User: The target is 5-oxoprolinase subunit B from Bacillaceae: MQDFIIHPLSEDAVLIHFGHKNQNIKVQNAINQIESFPFWGLRELVPAYHTLTVYYDPFIVNGSFPFEKVKGHLENILKENDTTSVFNNRFIEIPVCYEIEFAPDLEELANSNNLTVEEAIHIHSSVIYDVRFIGFSPGFPFLEGLNEKLHFPRKTVPRLKVHQGSVGIAGKQTGIYSLDSPGGWQIIGRTPIKLFNINIKNESPTLLKAGDKVKFHPISQKDFYLWKE
The starting design is a 76-residue minibinder: DDLSIMLNYLIYKAERALRRNAGDPEKADLFRDLIAKLRALYDNQSDDSARRLIEIIRDFARKAGDDFDEEKYPFL

This is the structural model for those sequences.
Amino acid sequence: MQDFIIHPLSEDAVLIHFGHKNQNIKVQNAINQIESFPFWGLRELVPAYHTLTVYYDPFIVNGSFPFEKVKGHLENILKENDTTSVFNNRFIEIPVCYEIEFAPDLEELANSNNLTVEEAIHIHSSVIYDVRFIGFSPGFPFLEGLNEKLHFPRKTVPRLKVHQGSVGIAGKQTGIYSLDSPGGWQIIGRTPIKLFNINIKNESPTLLKAGDKVKFHPISQKDFYLWKE
Amino acid sequence: DDLSIMLNYLIYKAERALRRNAGDPEKADLFRDLIAKLRALYDNQSDDSARRLIEIIRDFARKAGDDFDEEKYPFL
Repeated sequence: MQDFIIHPLSEDAVLIHFGHKNQNIKVQNAINQIESFPFWGLRELVPAYHTLTVYYDPFIVNGSFPFEKVKGHLENILKENDTTSVFNNRFIEIPVCYEIEFAPDLEELANSNNLTVEEAIHIHSSVIYDVRFIGFSPGFPFLEGLNEKLHFPRKTVPRLKVHQGSVGIAGKQTGIYSLDSPGGWQIIGRTPIKLFNINIKNESPTLLKAGDKVKFHPISQKDFYLWKE
Repeated sequence: DDLSIMLNYLIYKAERALRRNAGDPEKADLFRDLIAKLRALYDNQSDDSARRLIEIIRDFARKAGDDFDEEKYPFL
């Protein structure tokens, strides 16, 4: 039987109660599972000692019975609370084209840090990054591990449109724009991989999750356009 | 389309921040104003929406002062 009970808390929230054994671990595992497989409309996870409150937008969840849809999704993810998979760190290689058409800021960033473009690419692509969290756009990974030789401030004037898949640097951070959006990060490349895809059936719409390990590998512009996922 | 997804996500984050800061009237007012502006932009999108989004976030950053964590805003 399930070791948790899901209650409606309000029109935009559910409360998950966990069984008495290892409650803090169960709450943390549930957070990791939900963040790995977010549903459309998920807003916030608020942990307590033995409960987890899940806030959502009932208008985005859509339909006559948003609670039942949210409950069903959560029950499906949480029933697979397998301890063998809780702290597995996936390793994901991400192809990146660093060529000029996709990397408008790379040359300036490299020169300002006393590097050639080729050196900057090597340094950026040689690190195994940790996904610290997914933030400010669905599927946007904030990566930890950027070599200090590539640290560079964000742009003074943001671009009005940064293409989805653009790889950026700002301050001590590197990351990947998951959607077309405005952006002030220095754009040094672009991946053909989709980090957010709302149309994926029976899977999380986000490719990456907190705890994943990421390594970039350079590809040509030709391979970028021919890339098959 | 991507802007709509982005705005919904930003509104979600701002609402979360409002709930976490409900005990601080000045911060709560900042987040309420941000939410209102983002919702208005979501409802009234145009060719100028990207510029308006940047202006909304910059106005929020100015008002939030030292509490604004620019590292979490790749839009700027």
How does it sit?

Advisor: All structures and binding effects here are computed, not measured. The binder's first helix lays I5, M6, Y9 and L10 along the target's W40, F136–P138 and L179. Its third helix meets target P158, L160 and P182, while P74 in its tail nestles among target F140, F142, Y177 and W185. This design is our initial baseline.

User: How is the D2E+E70D mutant predicted to fare against it?

Advisor: About equally, so the baseline stays. Binder E2 loses the hydrogen bond to target D180's backbone, while D70 trades a backbone hydrogen bond with target R154 for a salt bridge. Both swaps preserve charge.

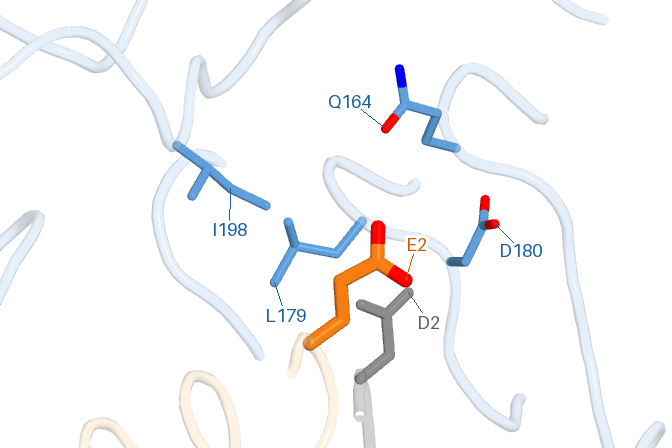
D2E near target L179 and D180, with the old side chain gray, the new one orange and target residues blue. In every panel, a dashed line is a polar contact in that particular model; the text counts only contacts that most of the models share.

User: Does R58F make the modelled association less stable?

Advisor: No, stability is about the same, and the baseline stands. Phenylalanine still meets target P158 but cannot hydrogen-bond to T156's backbone. The pose shifts, gaining first-helix contacts and losing some in the tail.

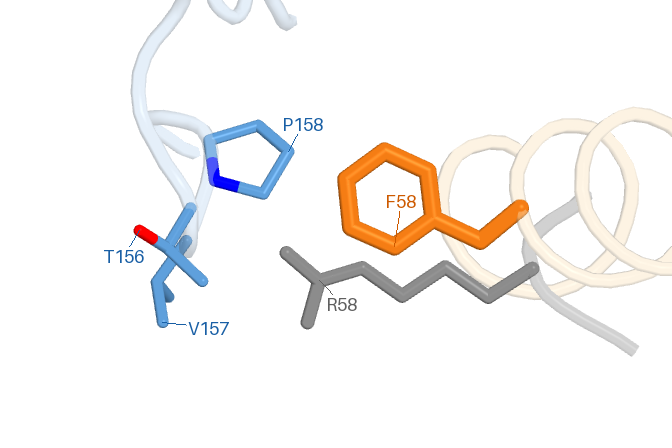
R58F beside target T156 and P158.

User: Does Y9H+E15W reduce predicted affinity?

Advisor: Yes, it seems to decrease, so we drop the pair. Binder Y9 covers target G135–P138, whereas E15 only grazes target R43. Smaller, more polar histidine may cover that loop poorly, but the mutant has no reliable pose to check.

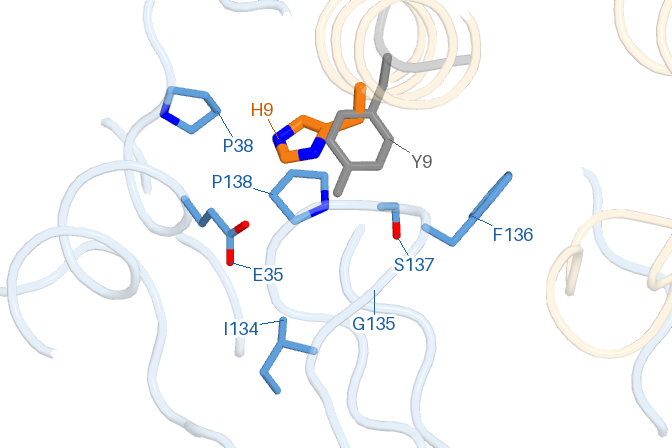
Y9H beside target G135, F136, S137 and P138.

User: True or false: R19K+R58G would outperform the baseline in predicted binding.

Advisor: False, they would tie, and neither swap is kept. Lysine preserves the salt bridge to target E44. Glycine gives up the contacts with target T156 and P158, which seem dispensable here.

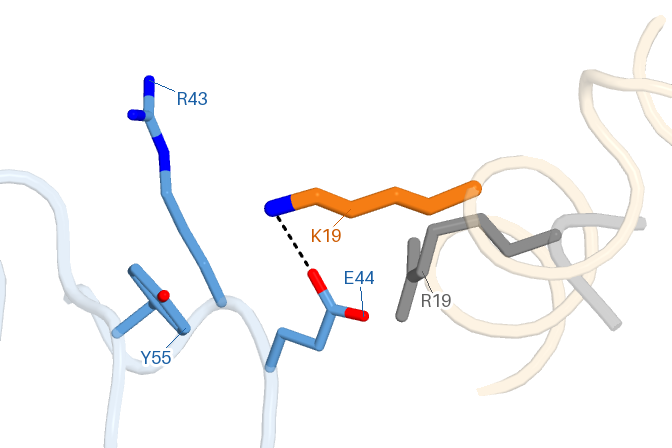
R19K near target R43 and E44.

User: How does R58A+Y73A compare in the predictions?

Advisor: About equally, leaving the baseline unchanged. Binder A58 makes no lasting contact, and A73 loses tyrosine's contacts with target F136 and R154. Binder Y12 gains a hydrogen bond to target E35, perhaps compensating.

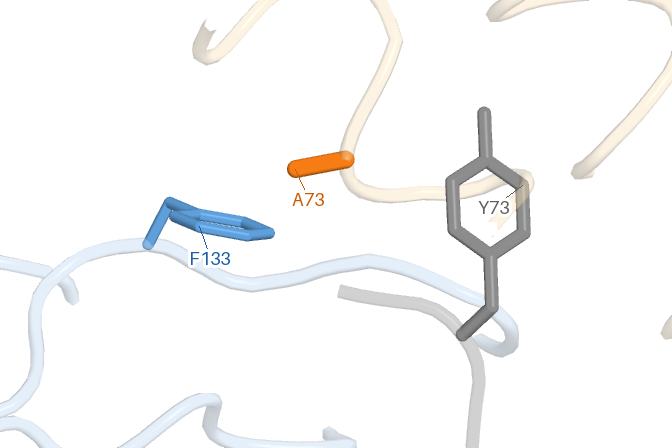
Y73A near target F133.

User: Does D2Y+Y73L destabilize the modelled complex?

Advisor: Yes, it becomes less stable, so both are discarded. Binder D2's hold on target L179 and D180, and Y73's on F136 and R154, give way to an uncertain pose. Since position 73 tolerates alanine, bulky Y2 is a suspect, though leucine could also misfit.

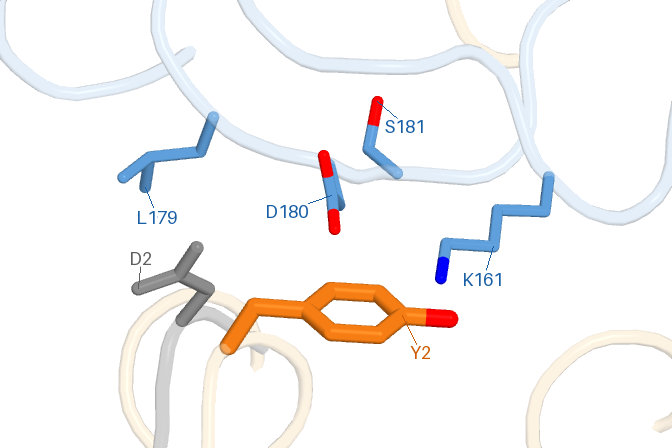
D2Y beside target L179 and D180.

User: Does R19N+E70D lower the expected affinity?

Advisor: No, it seems steady, and we keep the baseline. Binder N19 loses the salt bridge to target E44, and D70 only brushes target R154. Neither original interaction appears essential.

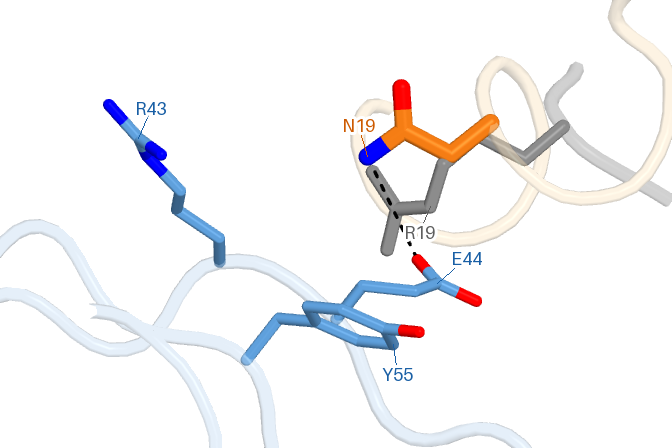
R19N near target R43 and E44.

User: True or false: L53N is predicted to beat the baseline.

Advisor: False, it would underperform badly and is rejected. Binder L53 only skims target P182, so direct contact hardly explains this, and the mutant's placement is unreliable. Polar asparagine may disrupt the hydrophobic packing that supports the third helix.

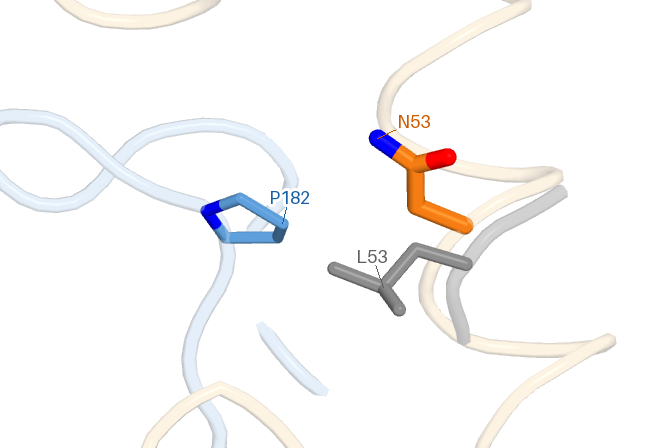
L53N near target P182.

User: What is the forecast for A50V+P74I?

Advisor: It fares worse, so the baseline holds. Binder A50 touches target L160, while P74 fills the aromatic pocket and hydrogen-bonds through its backbone to target Y177 and G184. No dependable pose emerges. Losing proline's compact, rigid ring could hurt, as could valine's added bulk.

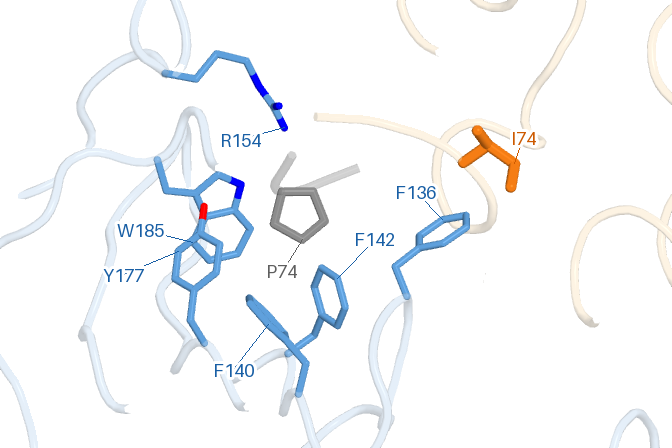
P74I among target F140, F142, Y177 and W185.

User: Does R19W+E71D make the computed association less stable?

Advisor: No, it is about the same, and neither swap carries forward. Binder W19 abandons target E44, again suggesting an optional salt bridge. D71, like E71, merely skirts target F142, R154, Q173 and W185.

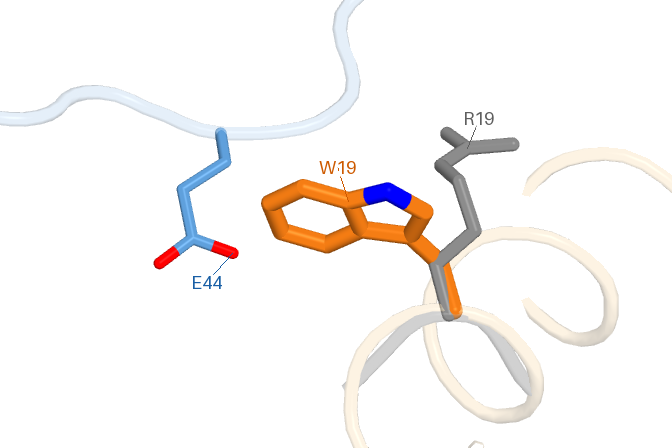
R19W near target E44.

User: Does L10Q+E71S reduce predicted affinity?

Advisor: No, it seems to increase greatly, making this the new baseline. Where binder L10 rests against target F136, glutamine's amide hydrogen-bonds to that residue's backbone. S71 remains peripheral, and binder F75 gains a backbone hydrogen bond with target G184. These bonds may help, but neither swap is tested alone.

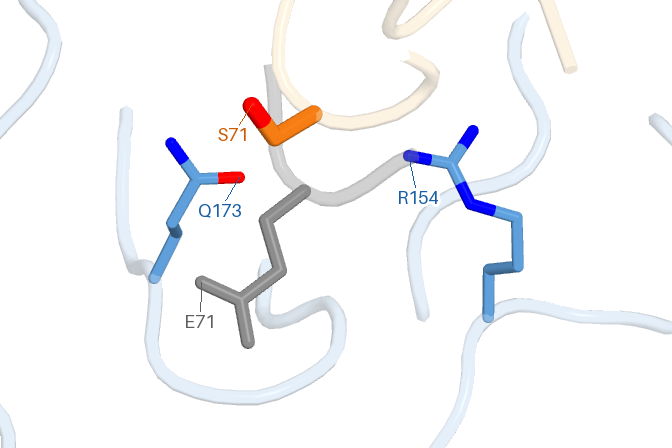
E71S near target R154 and Q173.

User: True or false: I5L+L76K would outperform this baseline in the predictions.

Advisor: False, it would fall far short and is dropped. Binder I5 fits against target P138, L179 and F196, while L76 lies loosely near target R154 and K155. The mutant cannot be placed with confidence. Leucine's different branching might fit poorly, or lysine might be repelled by those positive neighbors.

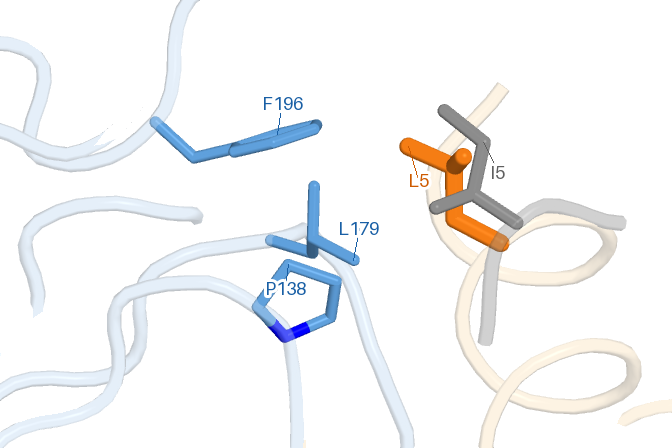
I5L against target P138, L179 and F196.

User: How is D2E+R58F expected to fare?

Advisor: Far worse, so the baseline remains. Binder E2 keeps its contacts with target L179 and D180, and F58 still meets target P158. Binder E70 loses its packing against target R154, but that explains little. Swaps tolerated in earlier mutants need not be harmless together on a changed baseline.

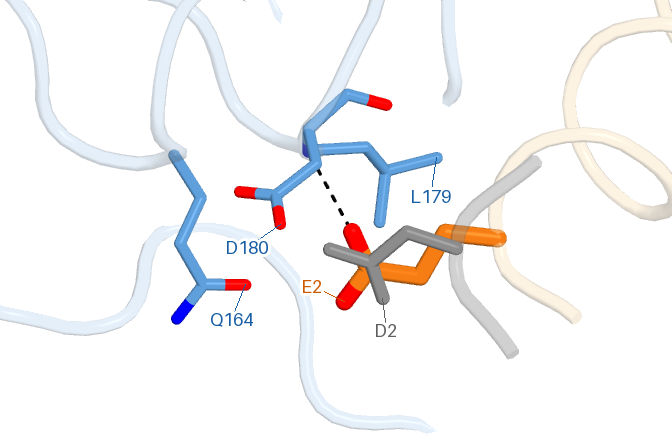
D2E beside target L179 and D180.

User: Does D2E+I5V destabilize the modelled association?

Advisor: Yes, it becomes less stable, and we leave both behind. Binder E2 retains the hydrogen bond to target D180. Shorter V5 reaches target L179 but no longer P138 or F196, suggesting an underfilled hydrophobic patch, although E2 may contribute.

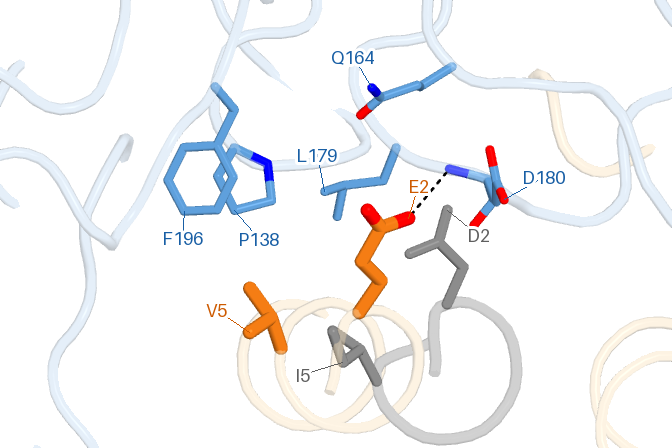
D2E+I5V near target P138, L179, D180 and F196.

User: Does K72Y reduce the computed affinity?

Advisor: No, it seems to increase, and the mutant becomes the baseline. Both binder side chains lie against target F133. An aromatic ring probably offers that phenylalanine a better surface than flexible, charged lysine does.

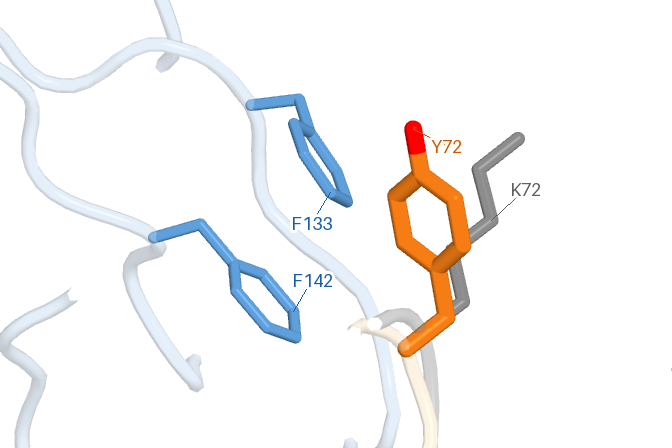
K72Y beside target F133 and F142.

User: True or false: R19E+L76E is predicted to outperform that baseline.

Advisor: False, it would do much worse and is set aside. Binder position 19 loses its faint contact with target D12, and E76 grazes only R154, where leucine also brushes K155, P158 and G184. Binder P74 and F75 lose backbone hydrogen bonds to target Y177 and G184, respectively. The tail may be unseated, though E19 could also be repelled by nearby acids.

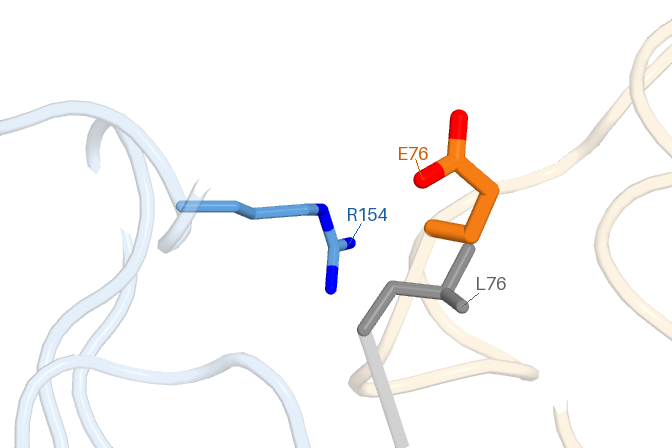
L76E near target R154.

User: How does Y9K+Y72D compare in predicted binding?

Advisor: It fares far worse, so both tyrosines stay. Binder K9 still touches target F136 and P138 but loses S137, reaching toward the backbone of E35 and S36. D72 hardly meets target F133, and binder F75 loses its bond to target G184. The new polar contacts apparently cannot make up for two lost rings.

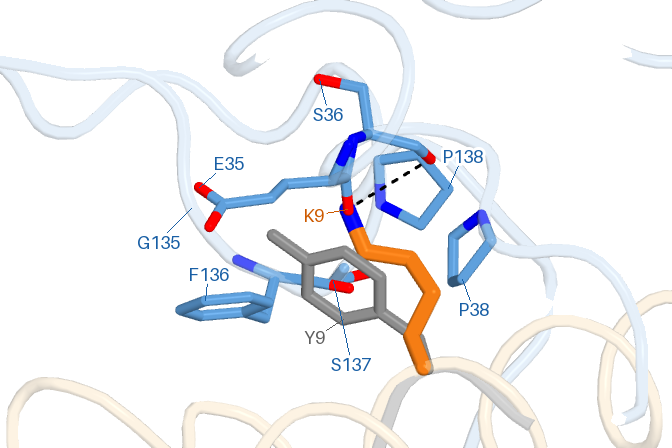
Y9K among target E35, S36, F136 and P138.

User: Does K13Y+E15R make the modelled association less stable?

Advisor: No, it becomes more stable, and both swaps join the baseline. Binder K13 only brushes target F136, whereas Y13 lies against target E35 and hydrogen-bonds to its backbone. Position 15 goes from no lasting contact to grazing target R43, and binder N8 engages target P38 and W40. The broader first-helix contact may explain the gain, but the swaps are not separated.

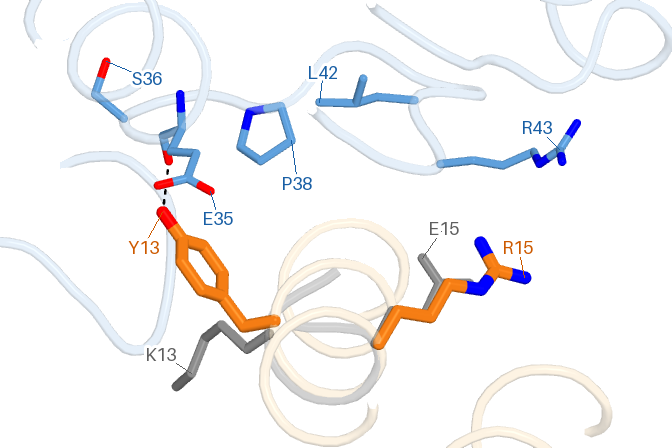
K13Y+E15R near target E35, P38 and R43.

User: Which design comes out best overall, and what does this target want?

Advisor: The best carries L10Q+K13Y+E15R+E71S+K72Y: DDLSIMLNYQIYYARRALRRNAGDPEKADLFRDLIAKLRALYDNQSDDSARRLIEIIRDFARKAGDDFDESYYPFL
It is predicted to bind far better than the start, with a confidently modelled interface.

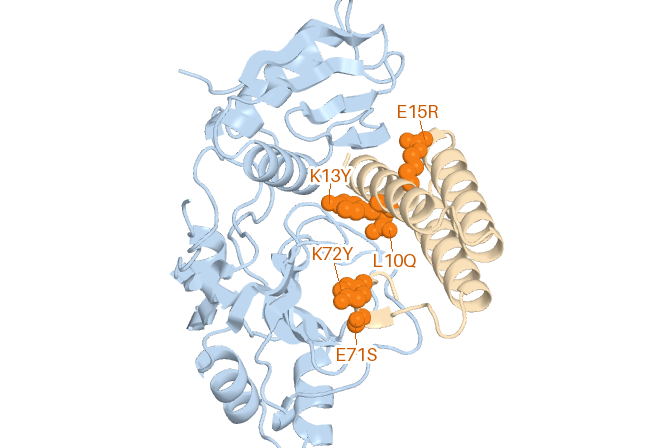
The final complex, with the target pale blue, the binder pale orange and side chains that differ from the start as orange spheres.

The predictions favor a first helix with isoleucine at 5 against target P138, L179 and F196, and tyrosine at 9 over G135–P138. Q10 and Y13 add hydrogen bonds to the backbone of target F136 and E35, though each arrives with a partner swap. In the binder's tail, they favor an aromatic residue at 72 against target F133, proline at 74 in the aromatic pocket, and backbone pairing with target G184. Hydrophobic L53 in the third helix matters despite little direct contact.

Binder positions 19, 58 and 70 tolerate several changes on the starting design, but that tolerance may not transfer to improved ones. The predictions argue against asparagine at 53 and, from paired swaps only, against replacing D2, I5, Y9 or P74, or putting a charge at 72 or 76.